Biochemist: How does a small protein grip an exposed strand edge where greasy side chains sit among positively charged ones, next to a helix? That is the problem at this site on a PilZ domain-containing protein from Thalassolituus.

The target sequence is: MPNDVIDKMAESPKSSNPTQIGSSDDALINDFKIVFKRRDWLCIFHGDQDGQLSWLSTEGLVVTAAKRLPVGCQVWISLRSPYHILHRIPADIVRAEPCKNSFRYSMRFQLEELPEEGRRGARMVLQQLTHSLQH

The starting minibinder is: MSKKEFELSDYYIFVAPESEENEPVDMDEVIEALEKEDIKSPEDFKKAIENYFKDKGYKNVNVYYGKKQ

Structure prediction before any mutation:
């Protein structure tokens, strides 16, 4: 089990700097829009769900959203930034934490489910997106 | 009825500009523009996306698309 990837998605290396990405730069993450939905046979009963992105890497992301979805649920993610579009990335939920009236999901991208051209494209765009978040 | 099941929900689309000089992208505008086109094939779809970004002033963009499995 590659649990190390899941732990990295839930936390990033911390800096002693007074300004930390993710806590004091919510406006930077808020420029990204994220929507996701189930991709099993039940998807005909479920629409897209808006979320609040809190972390992004080339391997996955963390998002807060209102509807309950179980761990292991497979989803389509649509993510966009001012300069990039990722529409319908396959992913699965690897962790879910309740937060008042919402849930904080850790999702792992499943790029191997894409055809080869799509895998290359998703990796390239994700690399550019994650570089943009780092400045 | 002919089979015109080109629906964006069946496709993945990944877009990145070649340079950071481009204007910001609004995917809702992209989707609306594509849905107004009479797109009947993946090749029409590719042309429509490329034309949309050229009309918005983007010089070169990388577009990766395909049908979801």
């Amino acid at each position: 089990m590659p649990n190390d990837v899941i732990d990295k998605m839930a936390e990033s290396p911390k800096s002693s700097n007074p300004t930390q990405i993710g806590s004091s730069d919510d406006a930077l993450i808020n420029d990204f829009k994220i929507v996701f939905k189930r991709r099993d046979w039940l998807c005909i009963f479920h629409g897209d769900q808006d979320g609040q992105l809190s972390w992004l890497s080339t391997e996955g992301l963390v998002v807060t959203a209102a509807k309950r979805l179980p761990v292991g649920c497979q989803v389509w993610i649509s993510l966009r930034s001012p300069y990039h579009i990722l529409h319908r990335i396959p992913a699965d939920i690897v962790r879910a934490e309740p937060c008042k009236n919402s849930f904080r999901y850790s999702m792992r991208f499943q790029l191997e489910e894409l055809p080869e051209e799509g895998r290359r494209g998703a990796r390239m765009v994700l690399q550019q997106l994650t570089h943009s978040l780092q400045h | 009825m002919s089979k015109k099941e080109f629906e964006l929900s069946d496709y993945y689309i990944f877009v990145a500009p070649e340079s950071e000089e481009n204007e910001p992208v609004d995917m809702d505008e992209v989707i609306e523009a594509l849905e107004k086109e009479d797109i009947k094939s993946p090749e029409d779809f590719k042309k429509a996306i490329e034309n949309y970004f050229k009309d918005k002033g983007y010089k070169n963009v990388n577009v990766y698309y395909g049908k979801k499995q």

Structural biologist: Every structure and outcome here is a prediction, with no measured affinity behind it. The binder's first strand pairs with that edge, Ile13 and Val15 making backbone hydrogen bonds to target His87 and Ile85. Between them, binder Phe14 nestles against target Leu86, Leu114, Gly118 and Ala122. Each step alters the incumbent, the best design so far.

Biochemist: What comes of Ser9 to Asp and Asp26 to Asn, both in binder loops?

Structural biologist: The pair is computed to be favorable and gives a new incumbent. Ser9 only grazes target Arg88, whereas Asp9 forms salt bridges with target Lys37 and Arg88. Position 26 gives up a marginal contact with target Arg80. Charge pairing is the likely benefit, though the swaps are not tested separately.

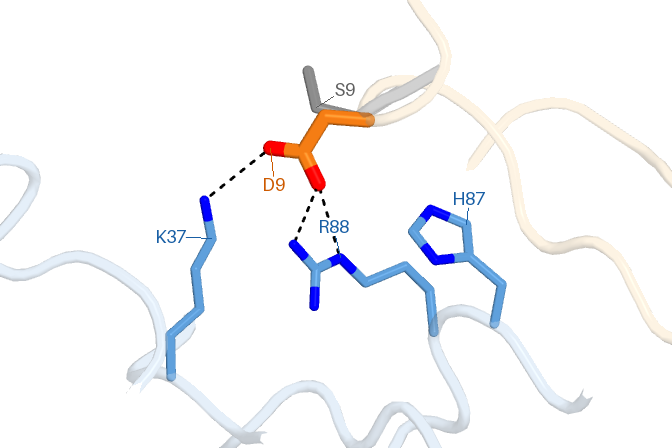
Ser9 to Asp, with the old side chain gray, the new one orange, and target Lys37, His87 and Arg88 blue. In every panel, a dashed line is a polar contact in that particular model; some don't hold up in repeat predictions, and the text doesn't count them.

Biochemist: And Tyr11 to Ile with Ala16 to Ser, on the first strand?

Structural biologist: That is expected to be a much weaker binder. In the incumbent, Tyr11 brushes target His87 and Arg88, and Ala16 rests against target Met124. The variant cannot be placed reliably, so its contacts are unknown. A hydroxyl may suit the nonpolar methionine less well than a methyl does.

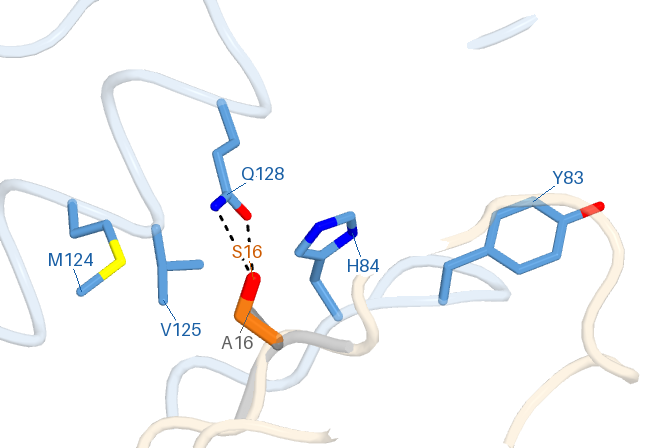
Ala16 to Ser, with target His84, Met124 and Val125.

Biochemist: What about the loop swaps Asp9 to Arg and Val25 to Phe?

Structural biologist: They are predicted to diminish binding sharply, and no dependable complex emerges. Arginine would put a positive charge where Asp9 pairs with target Lys37 and Arg88. Phenylalanine's bulk might also disturb the backbone hydrogen bond from Val25 to target Pro82.

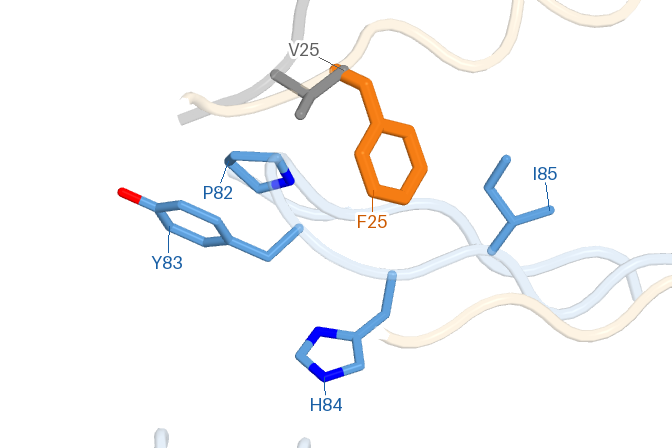
Val25 to Phe, with target Pro82, Tyr83, His84 and Ile85.

Biochemist: Suppose we take Ile13 to Asn in the first strand and Ile31 to Arg in the first helix?

Structural biologist: This is computed to be strongly unfavorable, with the binding arrangement left uncertain. Ile13 meets target His87 through both backbone and side chain, and asparagine is more polar and a poorer strand former. Ile31 lies at the fringe of target Arg80, where another arginine could be repelled.

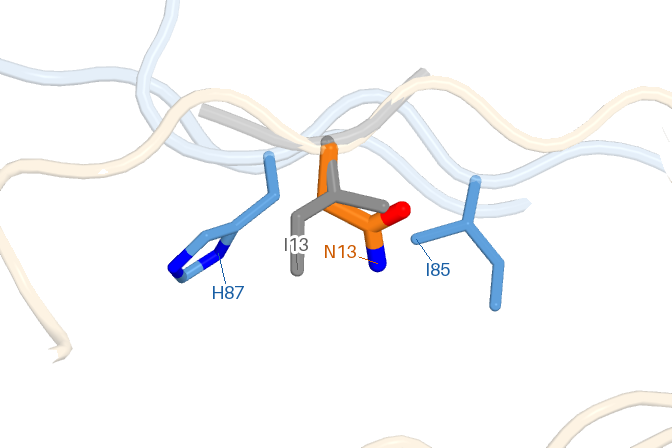
Ile13 to Asn, with target Ile85 and His87.

Biochemist: How do Asn22 to Ser, in a loop, and Tyr64 to Lys, on the second strand, fare?

Structural biologist: A far weaker binder is expected. Tyr64 lies over target Gly121 and Met124, while lysine finds no lasting partner. Position 22 skims target Tyr83 either way, but binder Tyr58 loses its hold on that ring. Glycine leaves a helix surface open, and I suspect a flat ring covers it better than a flexible, charged chain.

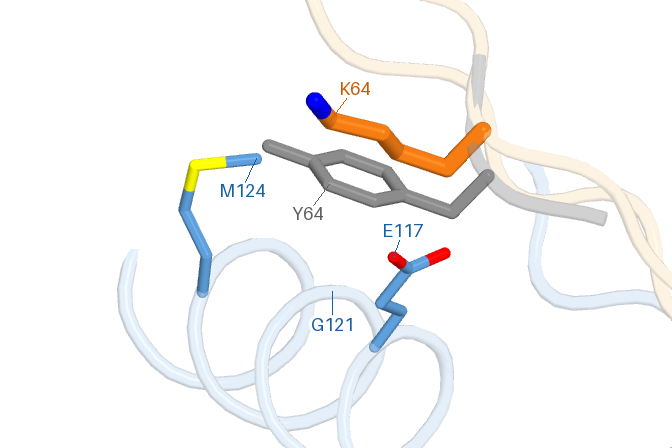
Tyr64 to Lys, with target Glu117, Gly121 and Met124.

Biochemist: What of Phe14 to Leu on the first strand, together with Asn22 to Leu?

Structural biologist: The step is computed to be unfavorable, so the incumbent stays. Leu14 occupies the same hollow, adding target Ile89 and Gly121 but losing Leu114. Leu22 has no persistent contact, and binder Tyr58 again lets go of target Tyr83. Despite new contacts from binder Met27 and Tyr64, the smaller leucine may leave the hollow underfilled.

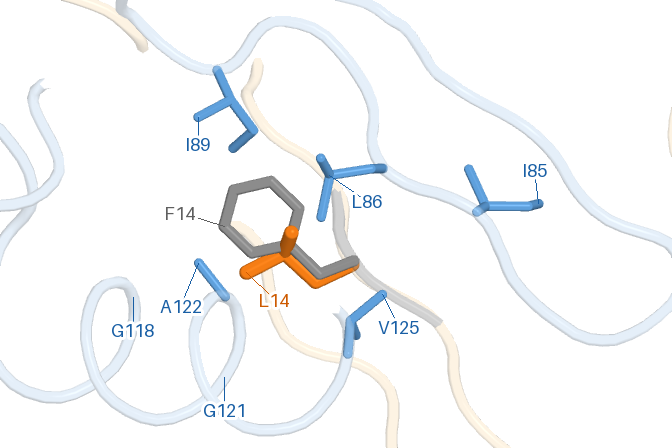
Phe14 to Leu, with target Leu86, Ile89, Gly118, Gly121 and Ala122.

Biochemist: Then Leu34 to Ile in the first helix, and Asn62 to Tyr on the second strand?

Structural biologist: These are predicted to boost binding, and both are kept. Position 62 touches target Met124 before and after, but a ring plausibly offers methionine more nonpolar surface. Position 34 stays off the interface, so any effect there is presumably indirect. Binder Phe14 also gains target Ile89, while binder Met27 loses target Arg80.

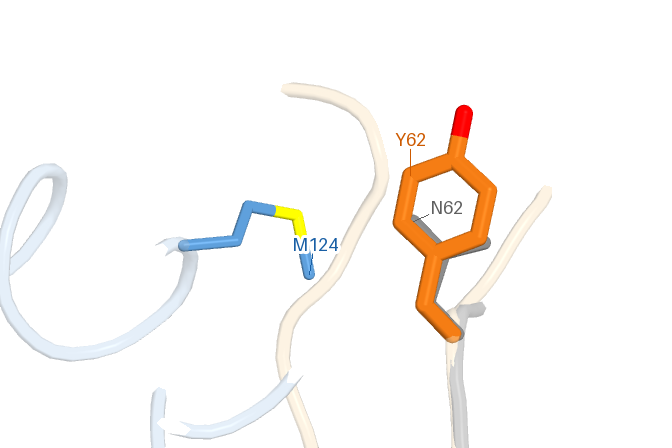
Asn62 to Tyr, with target Met124.

Biochemist: What happens with Pro24 to Glu and Tyr58 to Trp, both in loops?

Structural biologist: Binding is predicted to diminish greatly. Glu24 keeps proline's contact with target Tyr83 and adds Pro82, but Trp58 hardly reaches the Tyr83 ring that Tyr58 leans on. Farther off, binder Asp9 trades its salt bridge with target Arg88 for a backbone hydrogen bond. Losing proline's stiffness or adding a larger ring could shift the binder.

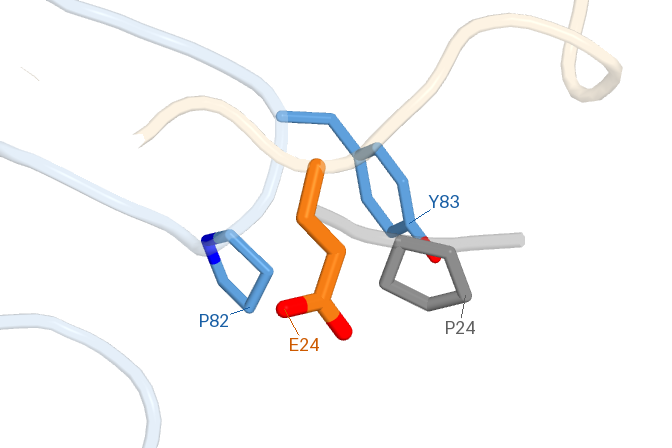
Pro24 to Glu, with target Pro82 and Tyr83.

Biochemist: And Asn22 to Gly, with Gly66 to Ser on the second strand?

Structural biologist: This is expected to be a stronger binder and becomes the incumbent. Gly22 drops a faint contact with target Tyr83, and Ser66 just reaches target Pro115, which explains little. Nearby, binder Glu20 releases target Tyr83 and His84, while binder Val25 settles against Tyr83 and binder Met27 gains a backbone hydrogen bond to target Pro82. Glycine may let the loop resettle.

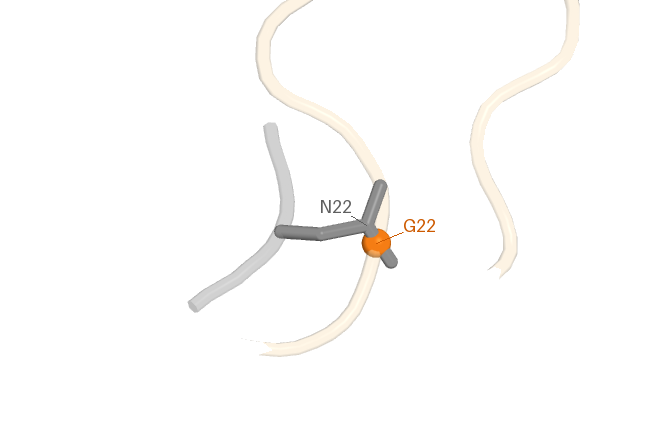
Asn22 to Gly, with no target residue near enough to draw.

Biochemist: How about Phe53 to His in the second helix, plus the loop swap Lys68 to Arg?

Structural biologist: Together they are computed to be very unfavorable. Arg68, like lysine, lies against target Trp76 and the like-charged Arg88. His53 loses a slight touch on target Tyr83, and the newly gained contacts of binder Val25 and Met27 disappear. Perhaps Phe53 supports that region from within the binder.

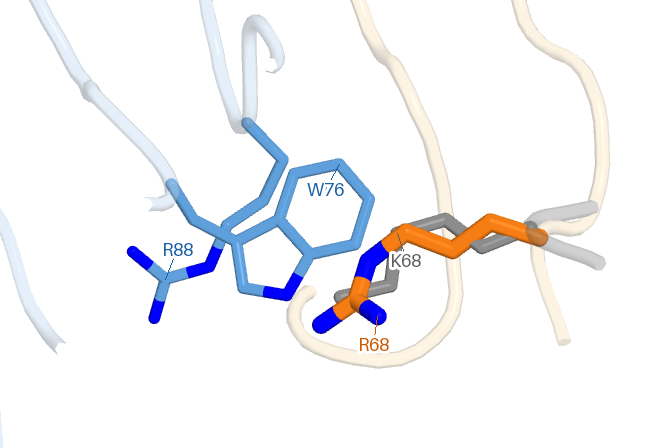
Lys68 to Arg, with target Trp76 and Arg88.

Biochemist: What do the strand swaps Tyr11 to Asp and Tyr64 to Ala do?

Structural biologist: They are predicted to diminish binding severely. Tyr64 now covers target Glu117 and Gly118, and alanine scarcely reaches that helix. Position 11 stays peripheral, yet binder Asp9 loses both salt bridges. Both replacements of Tyr64 accompany large predicted losses, suggesting the ring matters, although each has a companion swap.

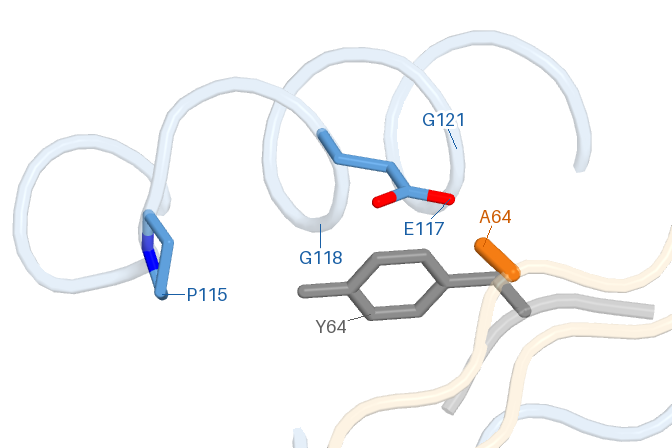
Tyr64 to Ala, with target Pro115, Glu117, Gly118 and Gly121.

Biochemist: And Glu7 to Asp with Leu8 to Tyr, in the loop before the first strand?

Structural biologist: That step is computed to be favorable, and both swaps carry forward. Position 7 has no stable target contact in either form, and position 8 keeps its backbone hydrogen bond to target His87. Binder Pro17 picks up target His84, but the contacts do not really explain the gain.

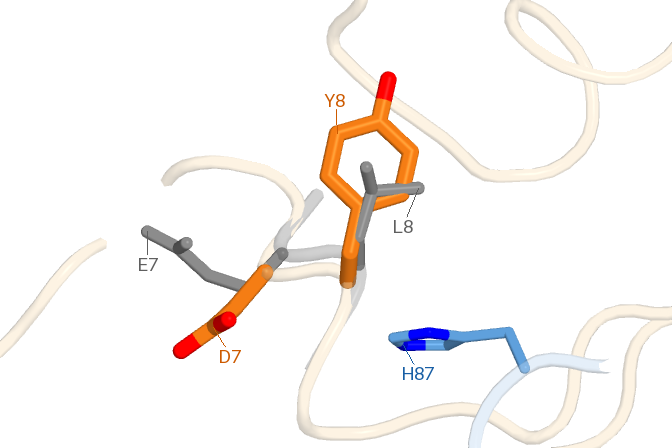
Leu8 to Tyr and Glu7 to Asp, with target His87.

Biochemist: What follows from Val15 to Trp on the first strand and Met27 to Ser in the first helix?

Structural biologist: The variant is expected to be a much weaker binder, and its placement is unreliable. Val15 fits against target Ile85 at the strand pairing, where tryptophan may be too large. Met27 spans target Arg80 and Pro82 through Ile85, a surface serine could hardly cover.

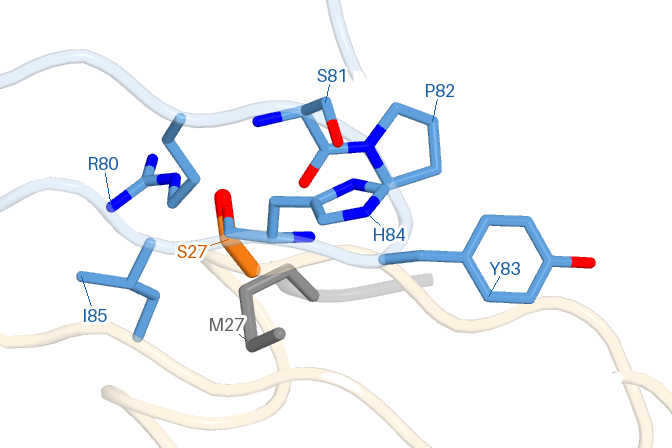
Met27 to Ser, with the variant laid onto the earlier design's pose beside target Arg80 through Ile85.

Biochemist: Back in the early loop, what about Tyr8 to Glu and Asp9 to Glu?

Structural biologist: The pair is computed to be highly unfavorable. Glu8 retains the backbone bond to target His87. Glu9, however, lacks aspartate's salt bridges and ends up near target Asp48, a like charge. An extra methylene seems enough to misplace the carboxylate, though losing Tyr8 may contribute.

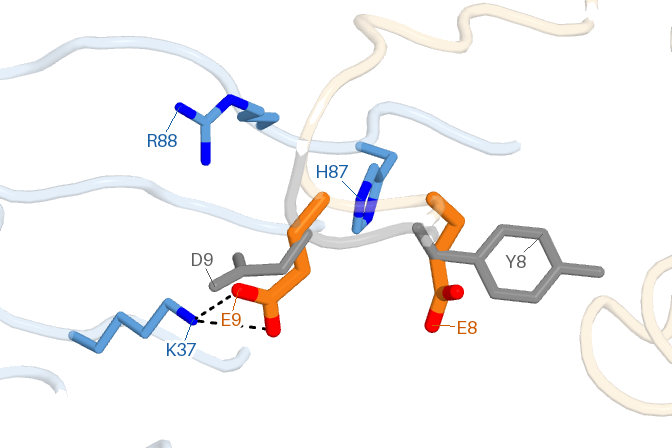
Asp9 to Glu and Tyr8 to Glu, with target Lys37, His87 and Arg88.

Biochemist: How do the loop swaps Tyr58 to His and Lys68 to Leu turn out?

Structural biologist: A weaker binder is expected. Leu68 still touches target Trp76 and Arg88 without lysine's like charge, and His58 sits more firmly against target Tyr83. Those look helpful, but binder Asp9 loses its bridge to target Lys37, and binder Val25 takes over from Met27 in bonding to target Pro82. Such shifts may outweigh the local gains.

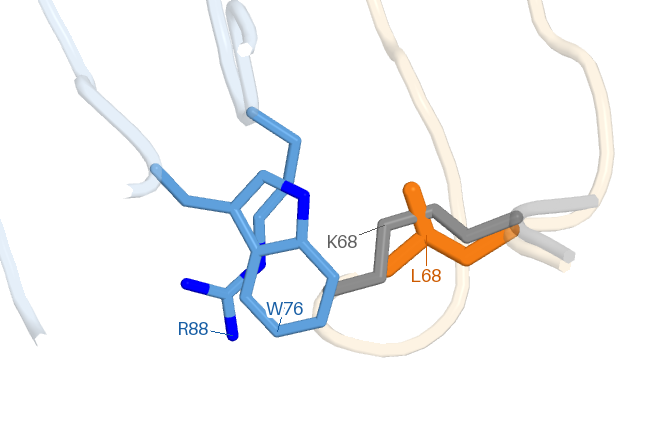
Lys68 to Leu, with target Trp76 and Arg88.

Biochemist: And Asp9 to Asn with Tyr62 to Trp?

Structural biologist: They are predicted to diminish binding steeply. Trp62 keeps target Gly121 and Met124 and adds Val125, while binder Phe14 loses target Ile89. Asn9 offers only a hydrogen bond to target Arg88 in place of the salt bridges. The missing charge is my main suspect, but tryptophan cannot be cleared.

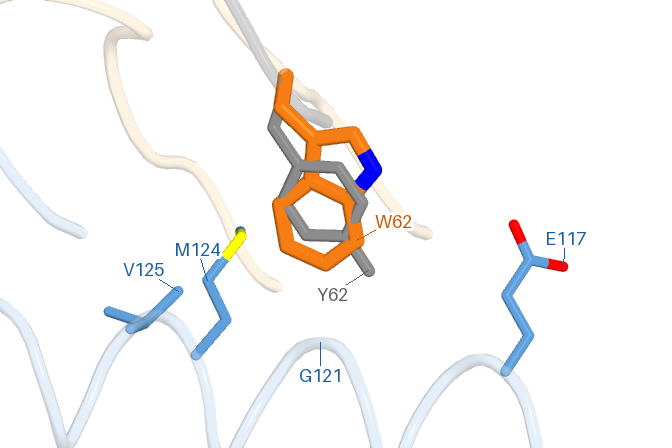
Tyr62 to Trp, with target Glu117, Gly121, Met124 and Val125.

Biochemist: Which design comes out best overall?

Structural biologist: The one carrying Glu7 to Asp, Leu8 to Tyr, Ser9 to Asp, Asn22 to Gly, Asp26 to Asn, Leu34 to Ile, Asn62 to Tyr and Gly66 to Ser. It is expected to be a far stronger binder than the start, with a confidently modelled interface.

Its sequence is: MSKKEFDYDDYYIFVAPESEEGEPVNMDEVIEAIEKEDIKSPEDFKKAIENYFKDKGYKNVYVYYSKKQ

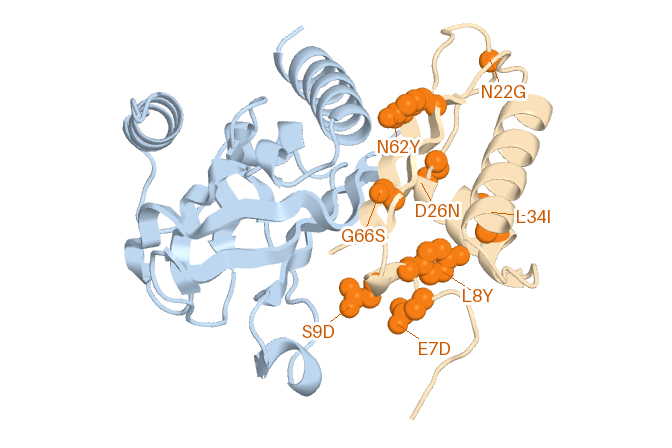
The whole final complex, with the target pale blue, the binder pale orange, and side chains that differ from the start as orange spheres.

Biochemist: So what does this target want from a binder?

Structural biologist: The predictions favor a nonpolar strand, Ile13 and Val15, paired with target His87 and Ile85, with binder Tyr12 against target Trp76 and Leu114 and binder Phe14 filling the hollow. They favor tyrosines at binder positions 62 and 64 over the target helix, and a long nonpolar Met27 across the Pro82 loop. Short acidic side chains meet the positive patches: binder Asp9 at target Lys37 and Arg88, and binder Asp28 at target Lys33 and Arg80.

They disfavor reversing, neutralizing or lengthening binder Asp9, shrinking Phe14 or Met27, removing the ring at 64, and putting polar or oversized residues into the paired strand. Since the swaps all come in pairs, each preference at a single position remains an inference.